The target is dynein light chain, whose residues carry no prefix here: MTDHTKAIVKNADMPEDMQQKAVDIAKDAMEQFSIEKDIAAHLKKAFDKEYSPTWHCVVGRNFGSYVTHESKHFIYFYMGQVAILLFKSG

The starting antibody Fv, with heavy (H:) and light (L:) chains each numbered sequentially: VH: EVQLVESGGGLVQPGGSLRLSCAASGFTISSFVMHWVRQAPGKGLEWVASINVRVGYPSYADSVKGRFTISADTSKNTAYLQMNSLRAEDTAVYYCARPADYSIDPGLGYAFAYWGQGTLVTVSS VL: DIQMTQSPSSLSASVGDRVTITCRASQSISDDRLAWYQQKPGKAPKLLIYSASTLLSGVPSRFSGSRSGTDFTLTISSLQPEDFATYYCQQKSIGSPLTFGQGTKVELK

This is the structural model for those sequences.
């Protein structure tokens, strides 16, 4: 049986403790907000507060991405049926 | 008008199963995270499970993990709680709950503004 | 997990009294993510306060909430007959399951 609540990190350039924070905040967002835009806003705002601006977040299914990010400030992972892209650039 | 109506409670023996339903009206359940909260007779409130219906993401209290499954059917606008391997300590009134519209204030996303009337589950020989 | 310990467990008060109920978190809670509920016998809980101190629209102004460190306080400035009930705090911290305090019963003296 696949555990659908488990985060699956696909690509990361990020310290392990920061990756765990991203997963924890994503879980928190999904427990409060249904709409992908609101989940993305929650992650971005939380990371701006904890790790300083400027973070960007995309939440959805079936999307491609090509972004420039600060070293050690990029993660791409799945939670439930959605992919989450979170990175700092700015 | 937002309404939540629980059903499916009753008397069941230890080790048995029940499925609770939460029929929602006045909103689309895929627009909110839906929750189950229980209250044992004369006791306090205990969060049981939540489901983000839109993204298919369930969460469970440790006391029910592996025994309870939360689900939803968007075509019926109804959330469910499948309870297996029931124990005497699962005896409670089970409430379905929903947050207020958090688009106004994100702080409302974790606070339960709408509750159903509850359905009683009694687990007894 | 974050435990919420309410004090007192019960209290007796008269109409007009100032009532104070405290919830203490076992760990620091960022972002004031605490709600207060009122519950009368046989009824579902009713949300009063969210974000520690924000009063829900339609709730009487005699109710207020505040935070000092890990202590959260619900105050009823002048108790009314309809305020005799049980009160619960509830938190939702990042990385922890949602939990309620054990409740505080406010009874007529």

Every structure and effect described here is computed rather than measured.

## Mutant 1

Problem: Is H:N52->L/H:S59->P/L:I94->P likely to make the binder stickier?

Solution: No, likely far less sticky, so the starting design remains the reference. In CDR-H2, H:N52 hydrogen-bonds to the backbone of M30 and F33, and H:S59 to E31. In CDR-L3, L:I94 rests against D24 and D28. The mutant has no reliable predicted placement. Leucine and proline side chains cannot make those hydrogen bonds, a plausible cause, though no edit is isolated.

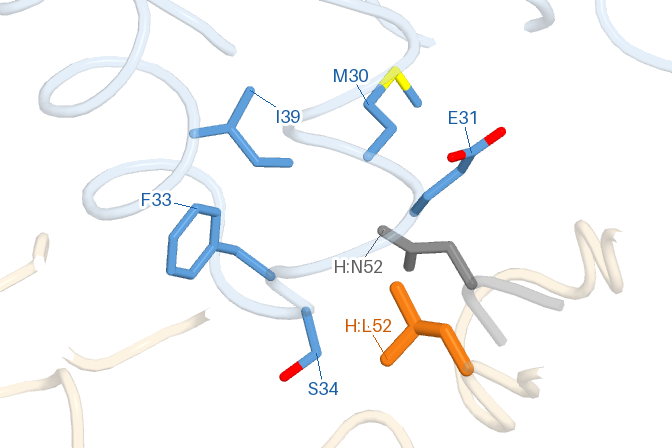
H:N52->L near M30, E31, F33, S34 and I39, with the old side chain gray, the new one orange and target residues blue. Throughout, dashed lines are the polar contacts of just the one model drawn; the text follows the consensus of the predictions, so the two can differ.

## Mutant 2

Problem: After H:Y110->P, does predicted binding go down?

Solution: No, it stays about level, and the reference stands. This CDR-H3 tyrosine only grazes Q32, whereas proline packs against it. Nearby, H:I104 gains contact with D38 and A41, while H:Y102 loses its hydrogen bond to the S34 backbone. These and other shifts appear to cancel.

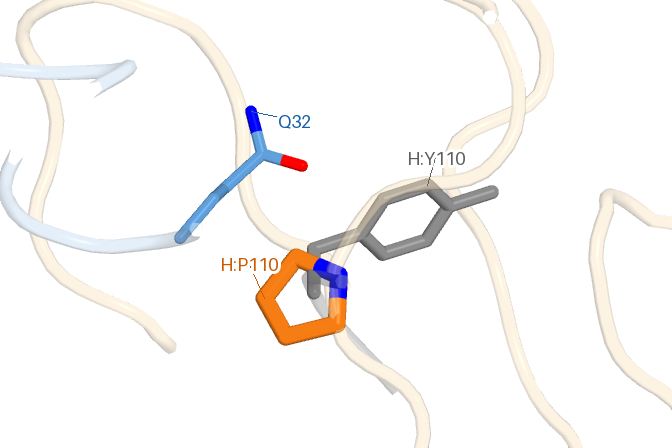
H:Y110->P beside Q32.

## Mutant 3

Problem: How does H:V55->D/H:Y57->R look for binding?

Solution: Poor: predicted binding deteriorates sharply, and both edits are dropped. In CDR-H2, H:V55 nestles against M30 and V82, while H:Y57 lies across T5, K27, M30 and M79 and hydrogen-bonds to the T5 backbone. No convincing complex emerges afterward. Charged groups probably suit this largely greasy patch badly.

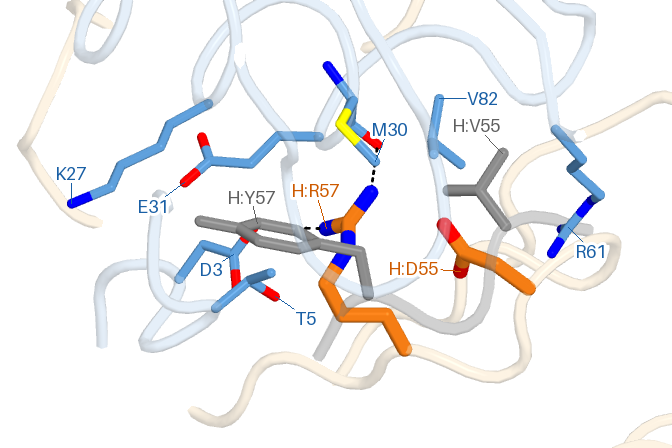
H:V55->D/H:Y57->R with D3, T5, K27, M30, E31, R61 and V82.

## Mutant 4

Problem: Good or bad for predicted binding: H:R54->S?

Solution: Neither, so the reference keeps its arginine. That CDR-H2 side chain runs along S34, I35 and E36, forming a salt bridge with E36. Serine gives up the bridge but touches S34, hydrogen-bonds to its backbone and preserves the binder's backbone bond to R61. The salt bridge therefore seems dispensable.

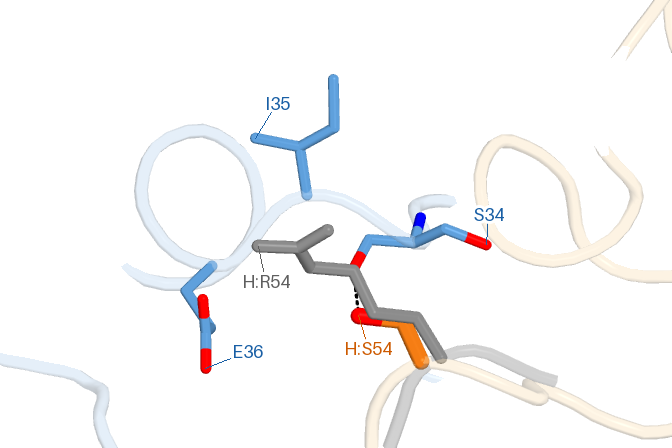
H:R54->S beside S34, I35 and E36.

## Mutant 5

Problem: What does H:G56->T/H:Y57->K do to predicted affinity?

Solution: It reduces it greatly, and the reference is unchanged. H:G56 in CDR-H2 merely brushes G80 and Q81, but H:Y57 covers the patch around M30 and M79. The mutant cannot be placed with confidence. As in mutant 3, a flexible positive side chain replaces the flat ring, which suggests the tyrosine matters, although threonine may share the blame.

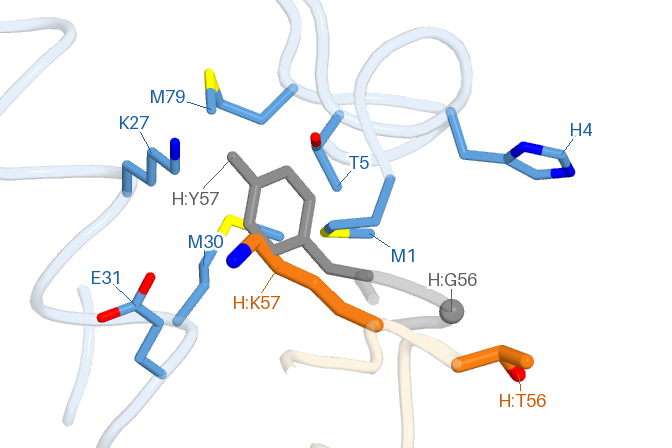
H:G56->T/H:Y57->K with M1, H4, T5, K27, M30, E31 and M79.

## Mutant 6

Problem: Is the binder predicted to bind better with H:V33->D/H:R54->S?

Solution: No, far worse, and the pair is discarded. H:V33 in CDR-H1 sits against E31, Q32 and F33, and the mutant has no dependable bound arrangement. Since H:R54->S alone makes little difference, aspartate is the likely culprit. It would put a negative charge beside acidic E31 and nonpolar F33.

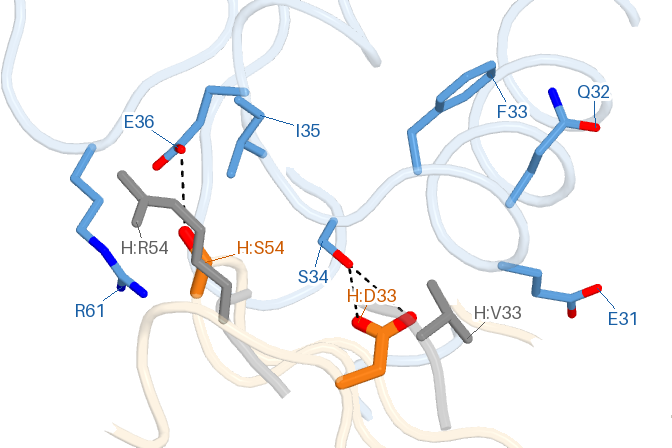
H:V33->D/H:R54->S with E31 through E36 and R61.

## Mutant 7

Problem: Is H:F32->L/H:Y102->I/H:P106->A likely to make the binder stickier?

Solution: No, likely less sticky, so the reference stays. H:F32 in CDR-H1 only skims S34. In CDR-H3, H:Y102 and H:P106 both lean on F33, with the tyrosine also touching D38 and hydrogen-bonding to the S34 backbone. None of the replacements keeps a consistent contact. Uncovering F33 may be the main cost.

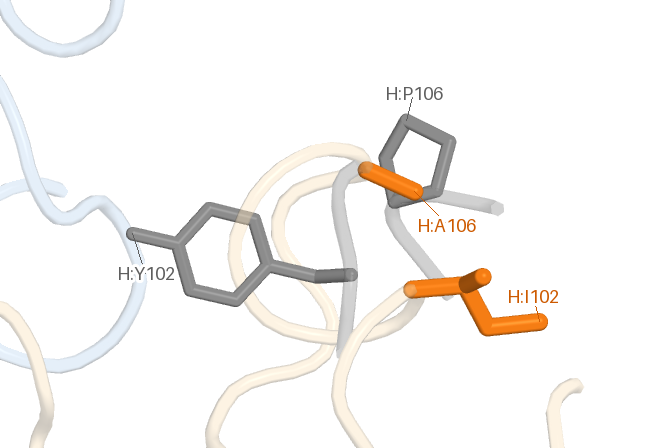
H:Y102->I/H:P106->A, with the old binder laid onto the new pose and no target residue close enough to draw.

## Mutant 8

Problem: Does predicted binding drop after H:S31->V/L:I94->T?

Solution: No, it holds about level, and neither edit is kept. Position H:31 in CDR-H1 remains marginal, grazing S34 and now I35. Threonine at L:94 retains isoleucine's packing against D24 and D28 and adds a hydrogen bond to D28. This acidic helix face apparently accepts either branched side chain.

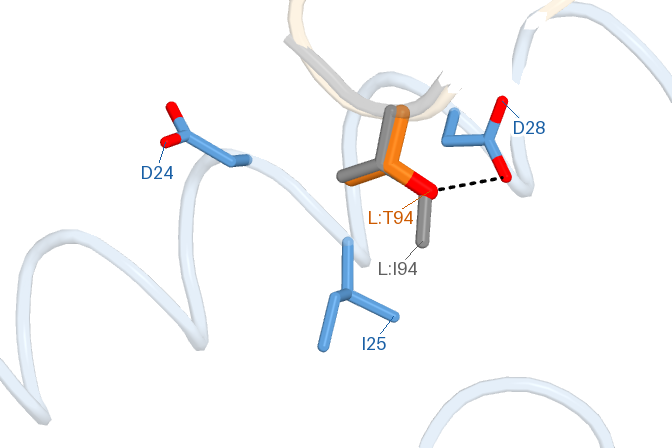
L:I94->T beside D24, I25 and D28.

## Mutant 9

Problem: How does H:F32->A look for binding?

Solution: Promising: predicted binding improves, and this becomes the reference. Both the old ring and the new methyl group make only glancing contact with S34. The gains are in CDR-H2, where H:Y57 reaches G80 and H:S59 hydrogen-bonds to K27. Removing bulk may let the loops settle differently, but the local contacts do not explain the result.

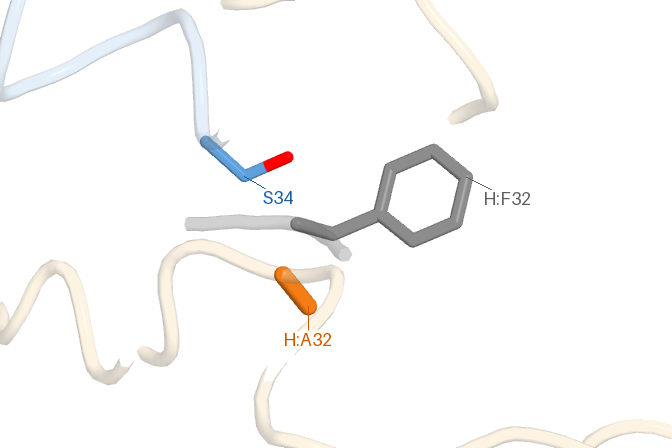
H:F32->A near S34.

## Mutant 10

Problem: Is H:G56->Y good or bad for predicted binding?

Solution: Neither, and glycine stays. Glycine lies at the fringe of G80 and Q81, and even the large tyrosine only brushes Q81. H:V55 loses its backbone hydrogen bond with Q81, and H:Y57 its contact with G80. There seems to be room here, but little to gain from filling it.

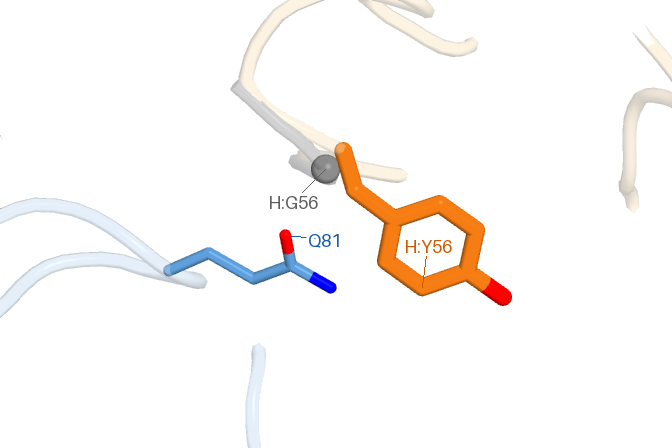
H:G56->Y beside Q81.

## Mutant 11

Problem: What does H:V33->P/H:P58->T/H:G109->N do to predicted affinity?

Solution: It raises it, and all three edits enter the reference. Proline at H:33 packs against F33 as well as E31 and Q32, which valine touches in the previous reference. In CDR-H2, H:P58 simply rests on T5, whereas threonine hydrogen-bonds to it through both side chain and backbone, helped by an amide hydrogen that proline lacks. In CDR-H3, asparagine at H:109 packs against Q32 and F33, where glycine hardly reaches the target.

H:Y57 also trades its hydrogen bond to the T5 backbone for one to E31. Each edit offers a plausible benefit, so the credit stays with the group.

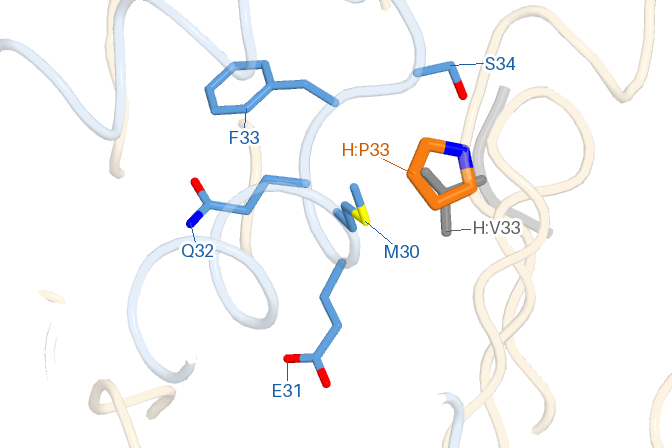
H:V33->P with M30, E31, Q32, F33 and S34.

## Mutant 12

Problem: Is the binder predicted to bind better with H:S59->T/H:G107->K?

Solution: Yes, better, giving a new reference with both edits. Serine at H:59 hydrogen-bonds to E31. Threonine, with its extra methyl group, packs against E31 and hydrogen-bonds to H4 instead. Position H:107 in CDR-H3 has no lasting target contact as either residue, yet neighboring H:P106 gains packing on F33, and H:N109 a hydrogen bond to the Q32 backbone. Lysine could be shaping that loop, so threonine cannot take sole credit.

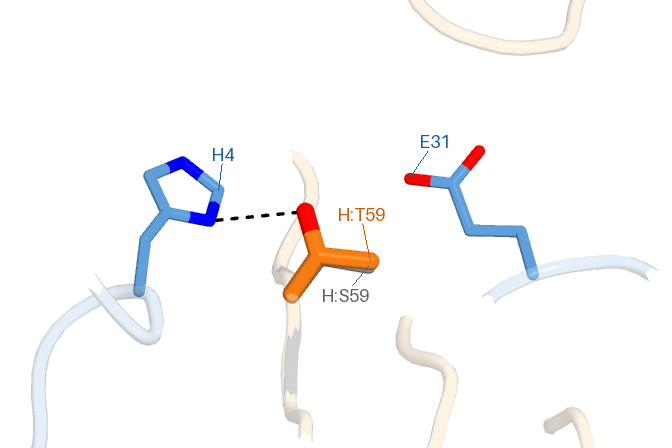
H:S59->T between H4 and E31.

## Mutant 13

Problem: Is H:S30->G/H:N52->R/L:I94->E likely to make the binder stickier?

Solution: No, likely far less sticky, and the reference holds. H:S30 in CDR-H1 is now peripheral, but H:N52 hydrogen-bonds to S34 and the backbone of M30 and F33, while L:I94 touches D24, I25 and D28. The prediction settles on no credible complex. Arginine may be too long for the asparagine's niche, and glutamate would face two aspartates.

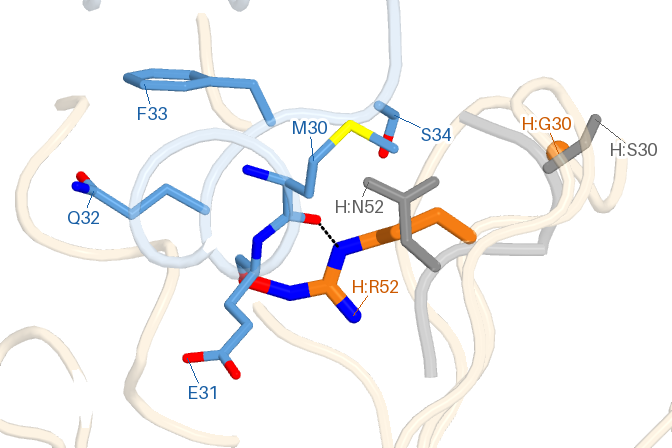
H:S30->G/H:N52->R with M30, E31, Q32, F33 and S34.

## Mutant 14

Problem: After H:S31->N/H:N52->D/H:Y102->V, does predicted binding fall?

Solution: Yes, steeply, so these edits are left behind. H:S31 scarcely meets S34, whereas H:N52 grips the target backbone and H:Y102 covers F33 and D38. The mutant's position on the target is uncertain. Aspartate has asparagine's shape but cannot donate hydrogen bonds to backbone carbonyls, and valine lacks tyrosine's reach. Either could account for the fall.

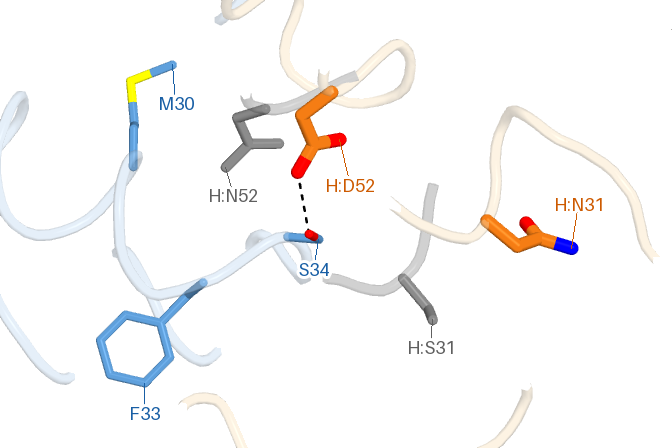
H:S31->N/H:N52->D with M30, F33 and S34.

## Mutant 15

Problem: How does H:S30->D/H:G56->D look for binding?

Solution: Poor: predicted binding deteriorates greatly, and the reference is retained. Position H:30 still only skims S34. Aspartate at H:56 turns glycine's faint contact with Q81 into packing and a hydrogen bond, but framework residue H:K65 loses its bond to H4, and H:P106 leaves F33. The contacts hardly explain so large a drop. Added negative charge near an acidic surface is one possibility.

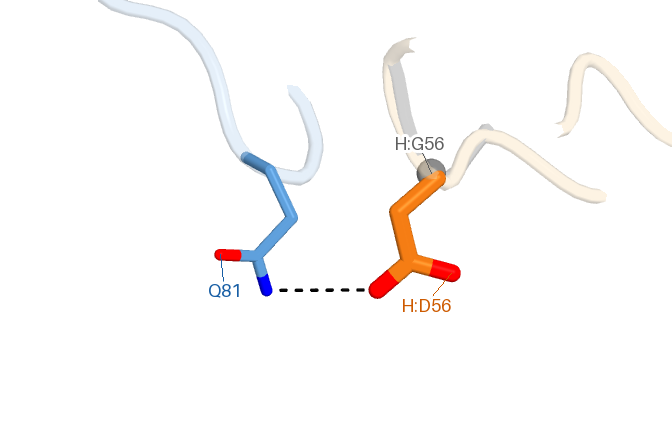
H:G56->D beside Q81.

## What the target wants

The best design is mutant 12, predicted to bind far better than the start. It carries H:F32->A/H:V33->P/H:P58->T/H:S59->T/H:G107->K/H:G109->N.

Its sequence is: VH: EVQLVESGGGLVQPGGSLRLSCAASGFTISSAPMHWVRQAPGKGLEWVASINVRVGYTTYADSVKGRFTISADTSKNTAYLQMNSLRAEDTAVYYCARPADYSIDPKLNYAFAYWGQGTLVTVSS VL: DIQMTQSPSSLSASVGDRVTITCRASQSISDDRLAWYQQKPGKAPKLLIYSASTLLSGVPSRFSGSRSGTDFTLTISSLQPEDFATYYCQQKSIGSPLTFGQGTKVELK

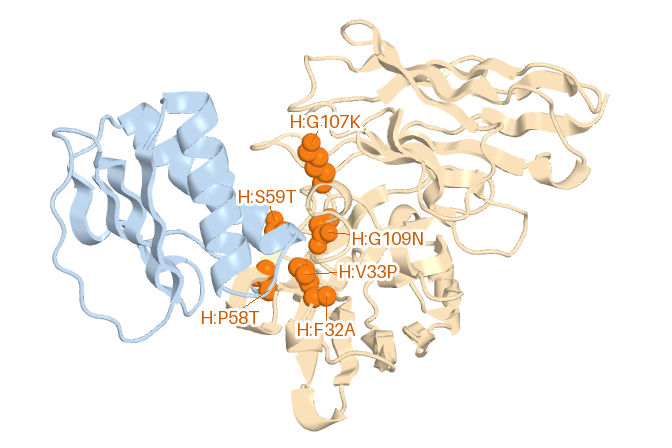
The final complex, with the target pale blue, the binder pale orange and side chains that differ from the start as orange spheres.

The predictions favor a binder that wraps the helix end and loop from M30 to S34. That means a neutral hydrogen-bond donor at H:52, a compact nonpolar residue at H:33, and H:Y102, H:P106 and H:N109 around F33. Beside them, H:V55 and the aromatic H:Y57 cover the greasy patch of M30, M79 and V82.

They also favor alanine at H:32 and, as parts of combined edits, threonines at H:58 and H:59 that hydrogen-bond to T5 and H4. L:R33 and L:K92 meet D28 with positive charge, and L:K92 also pairs with E31, though neither is edited here. H:54 and H:110 appear tolerant, and L:94 accepts isoleucine or threonine.

The changes to avoid are charge at H:33, H:55 or H:57, replacement of H:N52, loss of the H:Y102 ring, and extra acidic residues near the interface. Most of these warnings come from combined edits, so the blame on any one position remains an inference.